Designing an antibody Fv against a Hungatella UbiC transcription regulator-associated domain

The target was a UbiC transcription regulator-associated domain-containing protein from Hungatella, possibly just one domain of it. The site combined a short helix with neighbouring strands, where hydrophobic side chains lay among charged ones.

Target sequence: MCRQGFAAHSRRSIMARSASPQLAASLEVPEGTALLVIENIVYDQYDVPIELSIESISGETHQFSFDVFSNS

Starting Fv: VH: QVQLVQSGAEVKKPGASVKVSCKASGYTFTSYSINWMRQAPGQGLEWMGWIVPKNGKTKYADKFQGRVTFTLDTSISTAYMELSRLRSDDTAVYYCARSNSDLDVLDYWGQGTLVTVSS VL: DVVMTQSPLSLPVTLGQPASISCRSSQSLQDSEFLHDLHWYLQKPGQSPQLLIYKASFRFSGVPDRFSGSGSGTDFTLKISRVEAEDVGVYYCMQSLQVPYTFGQGTKLEIK

Backbone model:
């Protein structure tokens, strides 16, 4: 029986990148438009990457927002 | 279940044109690009270009620029590839495949369409 | 254009034994710190190509775990830990970092 990995940890990377030609066409933005790119890599218990998700968001039309609360 | 179903085999003479269809099902047609490849008999794979169904934008490999046209009919989730001024070395199996623009990977392929160009 | 070079071009393998296929690109395929735009396909006899591995190391849905991909930069490897009869066909690497997208020449895997 093969030993199959299971999700143990992940790495999320957030970066700014220029849109590729296909991605720019798909997002209907000019080439070179700054994108917010979120890469999520899931690793198994042997540190082998097993899942990948990528989200690319045009900074001209989207933003991330979150609230930070104080105990005082 | 993502499926791409292509039109049937074609036999053409040099100088003619051919139009191959690719009907998509099992996913939101406008969310993925359609790429076209070909494979000459006994040979490897060659990328011809892509079309974005959301807006109709195209990219053609330089080798095919001026001879190939990609079009869509989004009402029936169908992409088309037309290759003109056919030559004998255009004899090949033509494939459509979909691509996620965030990954730029061809995940599901059609069954292929044989186009034979002979005098 | 990015040139993709596979080796070997012909790979006879005994059932149950491991197999390894190399793909080299004429320039780096690194897309980000951890990702490379290198993908592996299998074309079984009489069938269209099917995706095996994307971004160098990620198995596509339904691909058995005996398939694994590795590599970085310009050197990439596809491994099959135990070859089964259904693995027969031609394996292609493909790059999608730059247009035109380009494929390796193919590696024909056969059972000897």
């Amino acid at each position: 029986m093969c030993r199959q990995g299971f999700a143990a940890h992940s790495r999320r990377s957030i970066m700014a990148r220029s849109a590729s030609p296909q991605l720019a066409a798909s997002l209907e933005v000019p080439e070179g438009t700054a994108l917010l790119v979120i890469e999520n890599i899931v690793y198994d218990q042997y540190d082998v990457p097993i899942e990948l998700s990528i989200e690319s968001i045009s900074g001209e039309t989207h933003q991330f927002s979150f609230d930070v609360f104080s105990n005082s | 279940q993502v499926q791409l179903v292509q039109s049937g085999a074609e036999v053409k003479k040099p100088g003619a044109s051919v139009k191959v269809s690719c009907k998509a099902s099992g996913y939101t047609f406008t969310s993925y690009s359609i790429n076209w490849m070909r494979q000459a008999p006994g040979q490897g794979l060659e990328w011809m270009g892509w079309i974005v169904p959301k807006n109709g934008k195209t990219k053609y490999a330089d080798k095919f620029q001026g001879r190939v046209t990609f079009t869509l009919d989004t009402s029936i989730s169908t992409a088309y590839m037309e290759l003109s001024r056919l030559r004998s070395d255009d004899t090949a199996v033509y494939y459509c495949a979909r691509s996620n623009s965030d990954l730029d990977v061809l995940d599901y392929w059609g069954q292929g369409t044989l186009v034979t160009v002979s005098s | 254009d990015v040139v993709m070079t596979q080796s070997p071009l012909s790979l006879p393998v005994t059932l149950g034994q491991p197999a390894s296929i190399s793909c080299r690109s004429s320039q780096s395929l690194q897309d980000s710190e951890f990702l490379h735009d290198l993908h592996w396909y299998l074309q079984k006899p009489g069938q269209s190509p099917q995706l095996l591995i994307y971004k160098a190391s990620f198995r596509f849905s339904g691909v058995p775990d005996r398939f694994s991909g590795s590599g970085s930069g310009t050197d990439f490897t596809l491994k099959i830990s135990r070859v089964e009869a259904e693995d027969v066909g031609v394996y292609y690497c493909m790059q999608s970092l730059q247009v035109p997208y380009t494929f390796g020449q193919g590696t024909k895997l056969e059972i000897k």

All structures and outcomes here were computed from models of the interface, not measured. Numbering is sequential along each chain; binder residues carry VH or VL, and unprefixed residues are the target's. Each round began from the template, meaning the best design so far, which only an improvement replaced.

Round 1 tried VH V52M, where valine touched S26, and VL F34I, where phenylalanine lay against R11 and I41. Predicted binding was indistinguishable from the template's. Methionine added Q22 and A25 while isoleucine lost R11, so the changes may have cancelled.

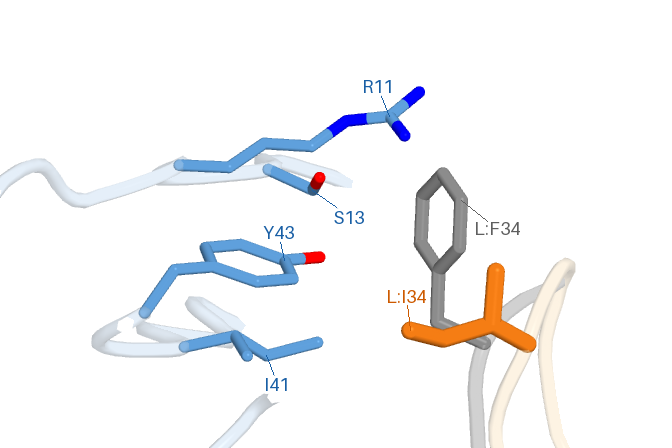
VL F34I near R11 and I41, with the old side chain gray, the new one orange and target residues blue. The close-ups each come from a single predicted structure, whose polar contacts are dashed; the text goes by what most predictions agree on, which may be fewer bonds.

Round 2 made VH K54R and VH N55Y. Lysine had hydrogen-bonded to the S26 backbone, and asparagine to E28 and the A25 backbone. Computationally, this variant bound comparably to the template. Both new residues rested against E28, suggesting that packing could stand in for those bonds.

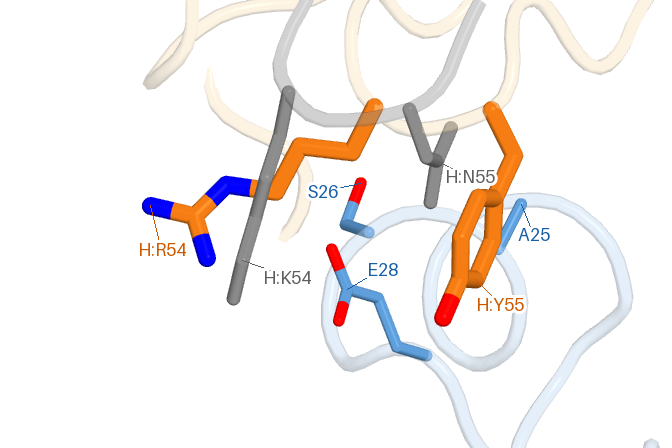
VH K54R and VH N55Y beside A25, S26 and E28.

Round 3 used VH S99Y and VL S32R, replacing serines hydrogen-bonded to Q22 and E39, respectively. The calculations indicated that the pair disfavored complex formation. Neither new side chain could be placed reliably, leaving the cause unclear.

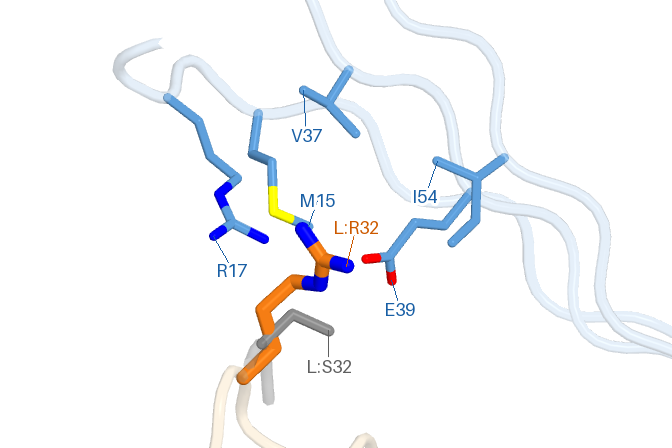
VL S32R near M15, R17 and E39.

Round 4 paired VH D104E with VL D31Y. The first aspartate had hydrogen-bonded to Q22; the second formed a salt bridge with R17 but sat near E39. Predicted binding was superior, and this became the template. Glutamate bonded to S20, while tyrosine lay against R17 and I54 and bonded to R17 through its backbone. Relieving repulsion from E39 plausibly helped, though neither swap was tested alone.

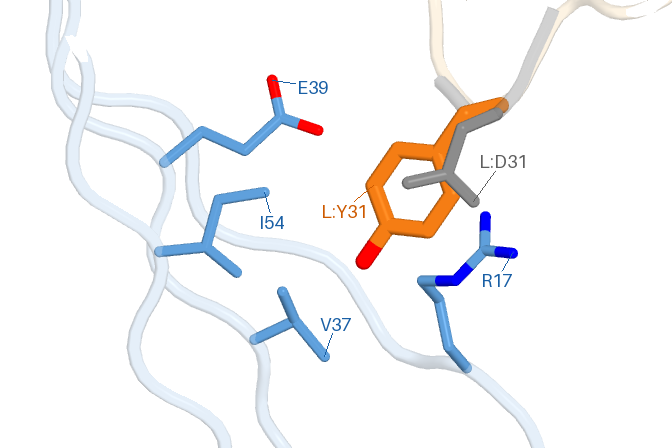
VL D31Y among R17, E39 and I54.

Round 5 combined VH V52I, VH D102I, VH L103R and VH E104K. Valine had grazed the helix, aspartate and leucine touched I54, and the two acids bonded to S56 and S20. In the models, this bound far less favorably than the template. No reliable arrangement emerged, though turning an acidic stretch of CDR-H3 basic may have contributed.

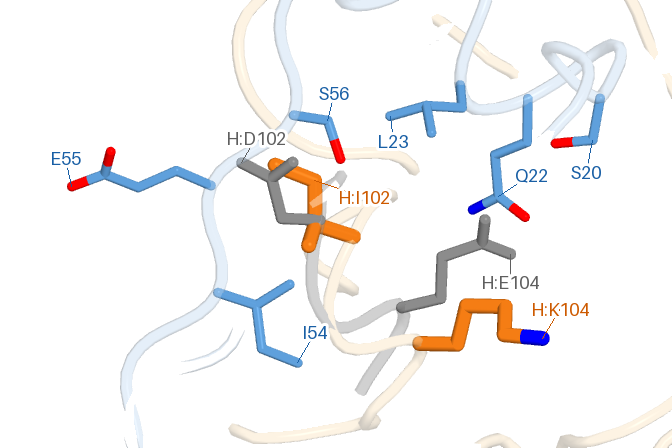
VH D102I and VH E104K near S20, Q22, I54 and S56.

Round 6 tried VL F34R, at the contact with R11 and I41, and VL V99E, where valine had no consistent partner. The calculations favored complex formation, and both swaps were kept. Arginine retained both contacts despite sharing R11's charge, glutamate reached P21, and VH N35 gained a hydrogen bond to Q22. A fuller grip on the helix may explain the gain.

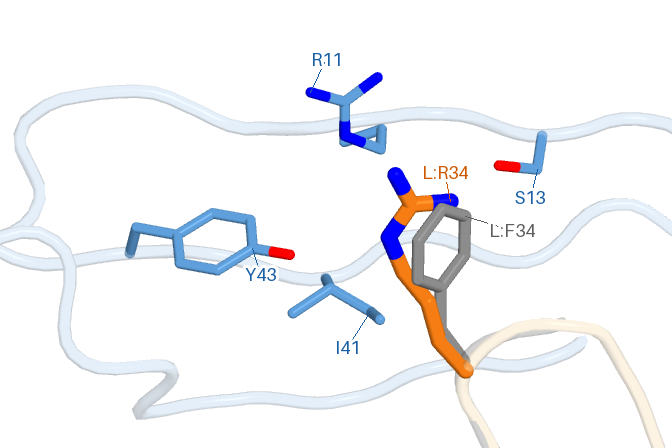
VL F34R beside R11, I41 and Y43.

Round 7 made VH W50T and VH S101V. Tryptophan had covered P21, Q22 and A25, and serine bonded to S26. Set against the template, predicted binding was inferior. Threonine reached only Q22, and valine touched S26 without bonding. Losing the broad ring over the helix was a likely cost.

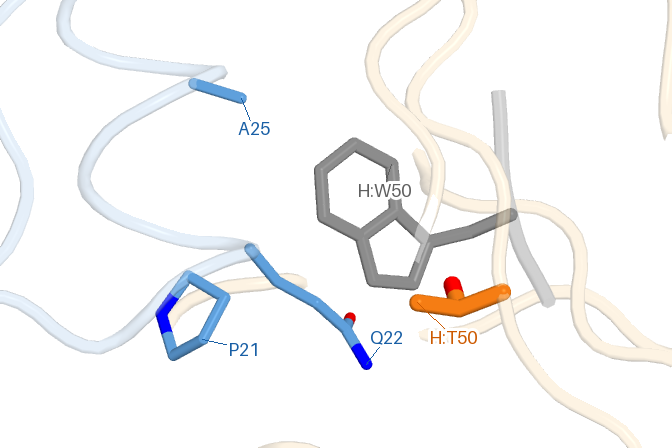
VH W50T facing P21, Q22 and A25.

Round 8 introduced VL L35E and VL Y54L. Both old residues touched L52, and the leucine also met E39. Computationally, the variant bound less favorably than the template. Both L52 contacts disappeared and glutamate sat near E39, apparently trading hydrophobic packing for repulsion.

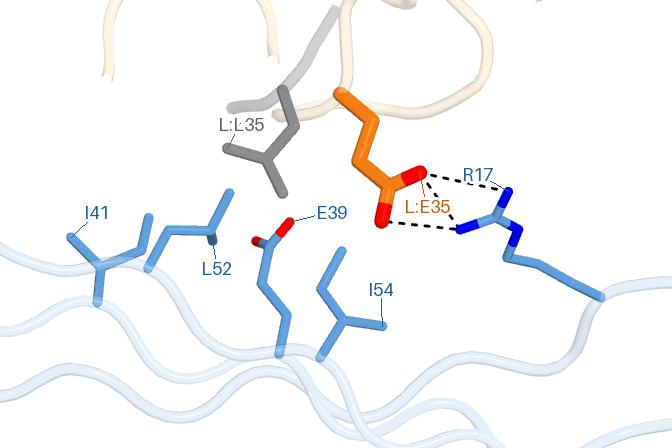
VL L35E near E39, I41 and L52.

Round 9 tried VH S101L and VH D102E. Serine had bonded to S26, while aspartate touched I54 and E55 and bonded to S56. The calculations indicated a neutral effect on complex formation. Leucine leaned on Q22 and S26, and glutamate preserved the S56 bonds, consistent with either acid serving there.

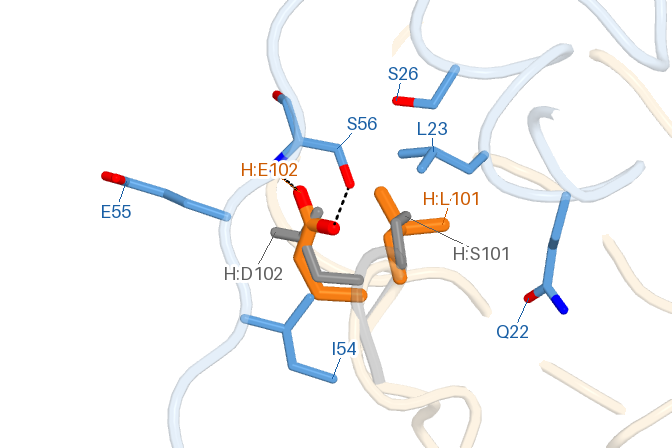
VH S101L and VH D102E near Q22, S26 and S56.

Round 10 combined VH K57F, VH S99F, VH D102N and VL R34I. The old residues had met, in order, A25, Q22 (faintly), I54 through S56, and R11 with I41. Predicted binding matched the template's. The phenylalanines and isoleucine kept those partners, while asparagine bonded to the I54 backbone, perhaps offsetting the lost S56 bonds.

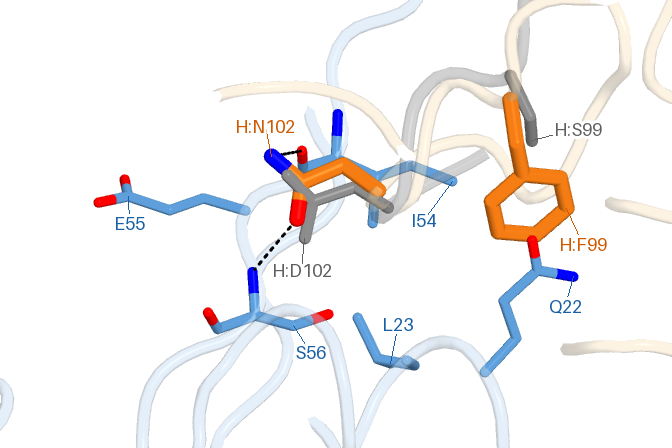
VH S99F and VH D102N near Q22, I54 and S56.

Round 11 paired VH W50T with VH D102R, changing the ring over the helix and the acid bonded to S56. The modelled variant bound far less favorably than the template. Threonine made no lasting contact, arginine kept only I54, and nearby hydrogen bonds to Q22 and A25 vanished. Helix and strand were probably loosened together.

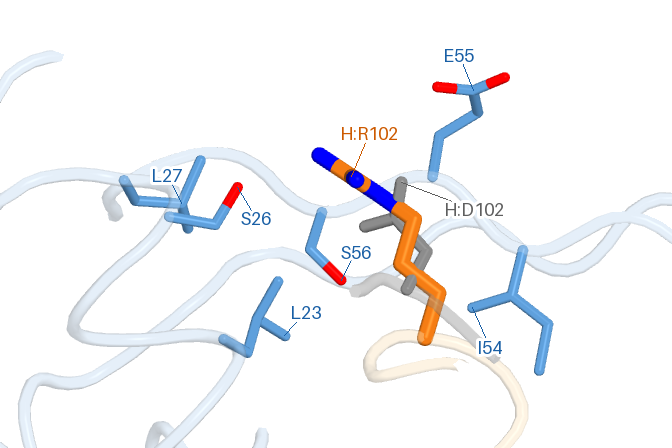
VH D102R near L23, I54 and S56.

Round 12 revisited VH S101L and VH D102E, at the bonds to S26 and S56, adding VL D37N and VL S57L at positions without stable contacts. The calculations favored complex formation, and all four entered the template. VH L101 met Q22 and L23, VH E102 held S56, VL L57 reached P49, and VH K59 gained a salt bridge to E31. The VH pair alone had been neutral, which implicated the VL swaps. Since VL N37 still lacked a partner, hydrophobic contact with P49 was the more obvious candidate.

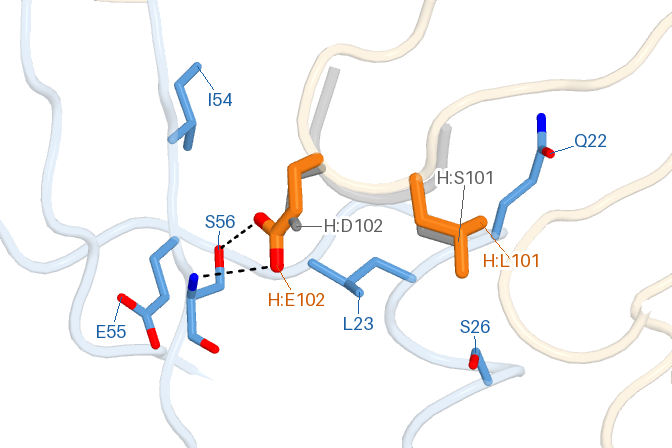
VH S101L and VH D102E near Q22, L23 and S56.

Round 13 made VL L57I and VL F58I. Leucine had touched P49, and phenylalanine spanned I41 and P49 through L52. Predicted binding was indistinguishable from the template's. Both isoleucines touched P49, and VL I58 also kept L52. A new salt bridge from VL E33 to R11 may have helped offset the smaller footprint.

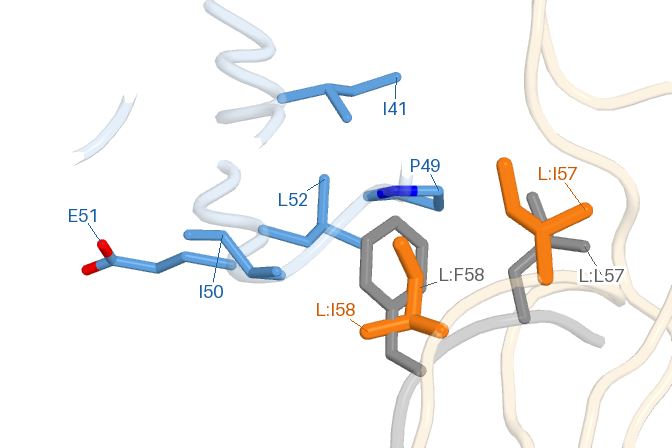
VL L57I and VL F58I beside I41, P49 and L52.

Round 14 combined VH K54L, VH E102L, VL F58H and VL Y101R. Lysine, glutamate and tyrosine had hydrogen-bonded to S26, S56 and Q22, respectively, while phenylalanine covered the patch around L52. Computationally, this bound less favorably than the template. The replacements stayed near those partners, but histidine covered less and those hydrogen bonds all disappeared, a plausible cause.

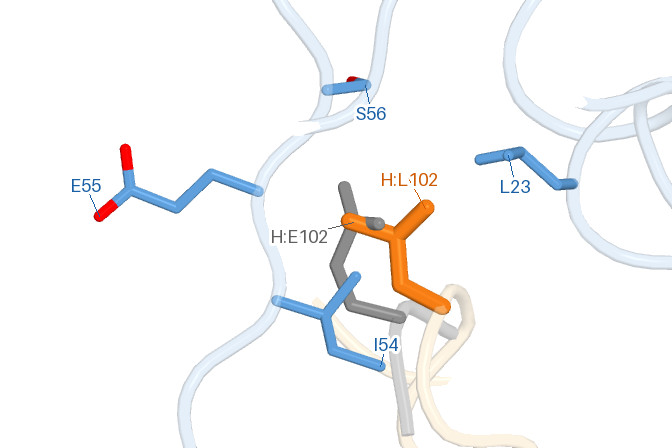
VH E102L near L23, I54 and S56.

Round 15 tried VL L35Y and VL K55M. Both old residues touched L52, with leucine also against E39 and I41. The calculations indicated that the pair strongly disfavored complex formation. Both kept L52, but tyrosine lost I41, and several VH contacts dropped away. The larger ring may have shifted the Fv, although the contacts did not fully explain so large a loss.

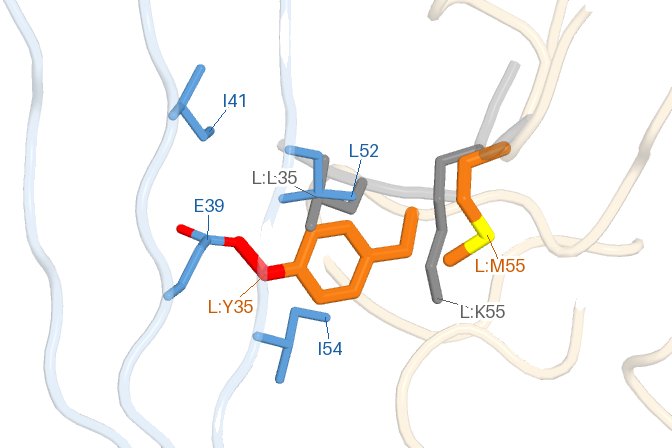
VL L35Y and VL K55M near E39, I41 and L52.

Round 16 paired VL L35D, at that same leucine, with VL E99I, where glutamate touched P21. Predicted binding was far inferior to the template's. Isoleucine kept P21. Aspartate formed a salt bridge with R17 but gave up I41 and L52 and sat near E39, probably a poor exchange.

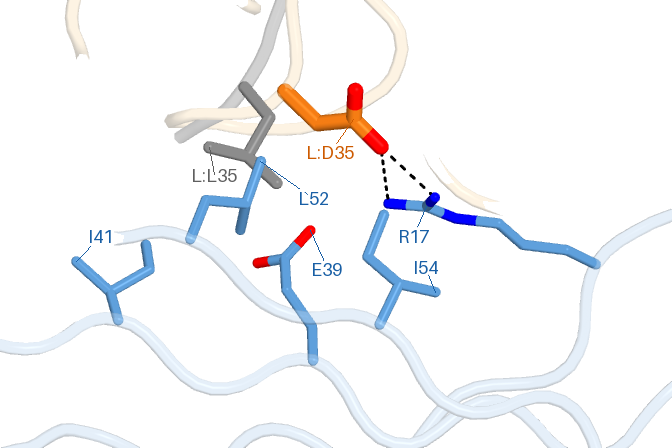
VL L35D among R17, E39, I41 and L52.

Round 17 made VH E104L, where glutamate only brushed S20, and VL F58K, at the ring spanning I41 and P49 through L52. In the models, it bound comparably to the template. Leucine met S20 and Q22, and lysine kept everything but I41, its long aliphatic stem apparently substituting for the ring.

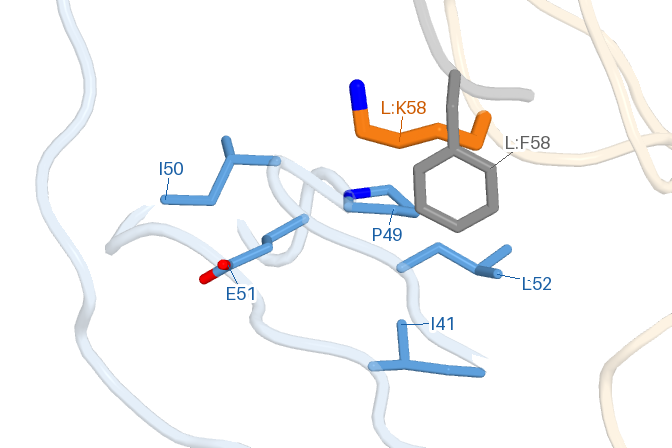
VL F58K beside P49, I50, E51 and L52.

The best design came from round 12 and was predicted to bind far better than the start, with a confidently modelled interface. It carried VH S101L, VH D102E, VH D104E, VL D31Y, VL F34R, VL D37N, VL S57L and VL V99E.

Final Fv: VH: QVQLVQSGAEVKKPGASVKVSCKASGYTFTSYSINWMRQAPGQGLEWMGWIVPKNGKTKYADKFQGRVTFTLDTSISTAYMELSRLRSDDTAVYYCARSNLELEVLDYWGQGTLVTVSS VL: DVVMTQSPLSLPVTLGQPASISCRSSQSLQYSERLHNLHWYLQKPGQSPQLLIYKALFRFSGVPDRFSGSGSGTDFTLKISRVEAEDVGVYYCMQSLQEPYTFGQGTKLEIK

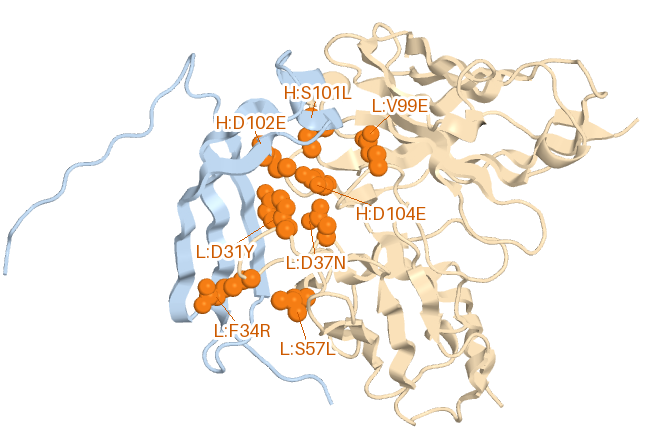
The whole final complex, with the target pale blue, the binder pale orange and side chains changed from the start as orange spheres.

Because swaps always came in groups, the preferences at single positions remain inferences. On the helix, the predictions favored a broad aromatic at VH 50, with hydrogen-bond partners for Q22 at VH 33, VH 35 and VL 101. On the strands, they favored leucine at VL 35 against I41 and L52, and an acid or amide at VH 102 bonding to S56 or the nearby backbone. Gains accompanied tyrosine at VL 31 and side chains long enough to reach P49 from VL 57 and P21 from VL 99, while VL 34 and VL 58 tolerated varied chemistry. The predictions argued against an acid or bulky ring at VL 35, shrinking VH W50, and a basic or purely hydrophobic residue at VH 102.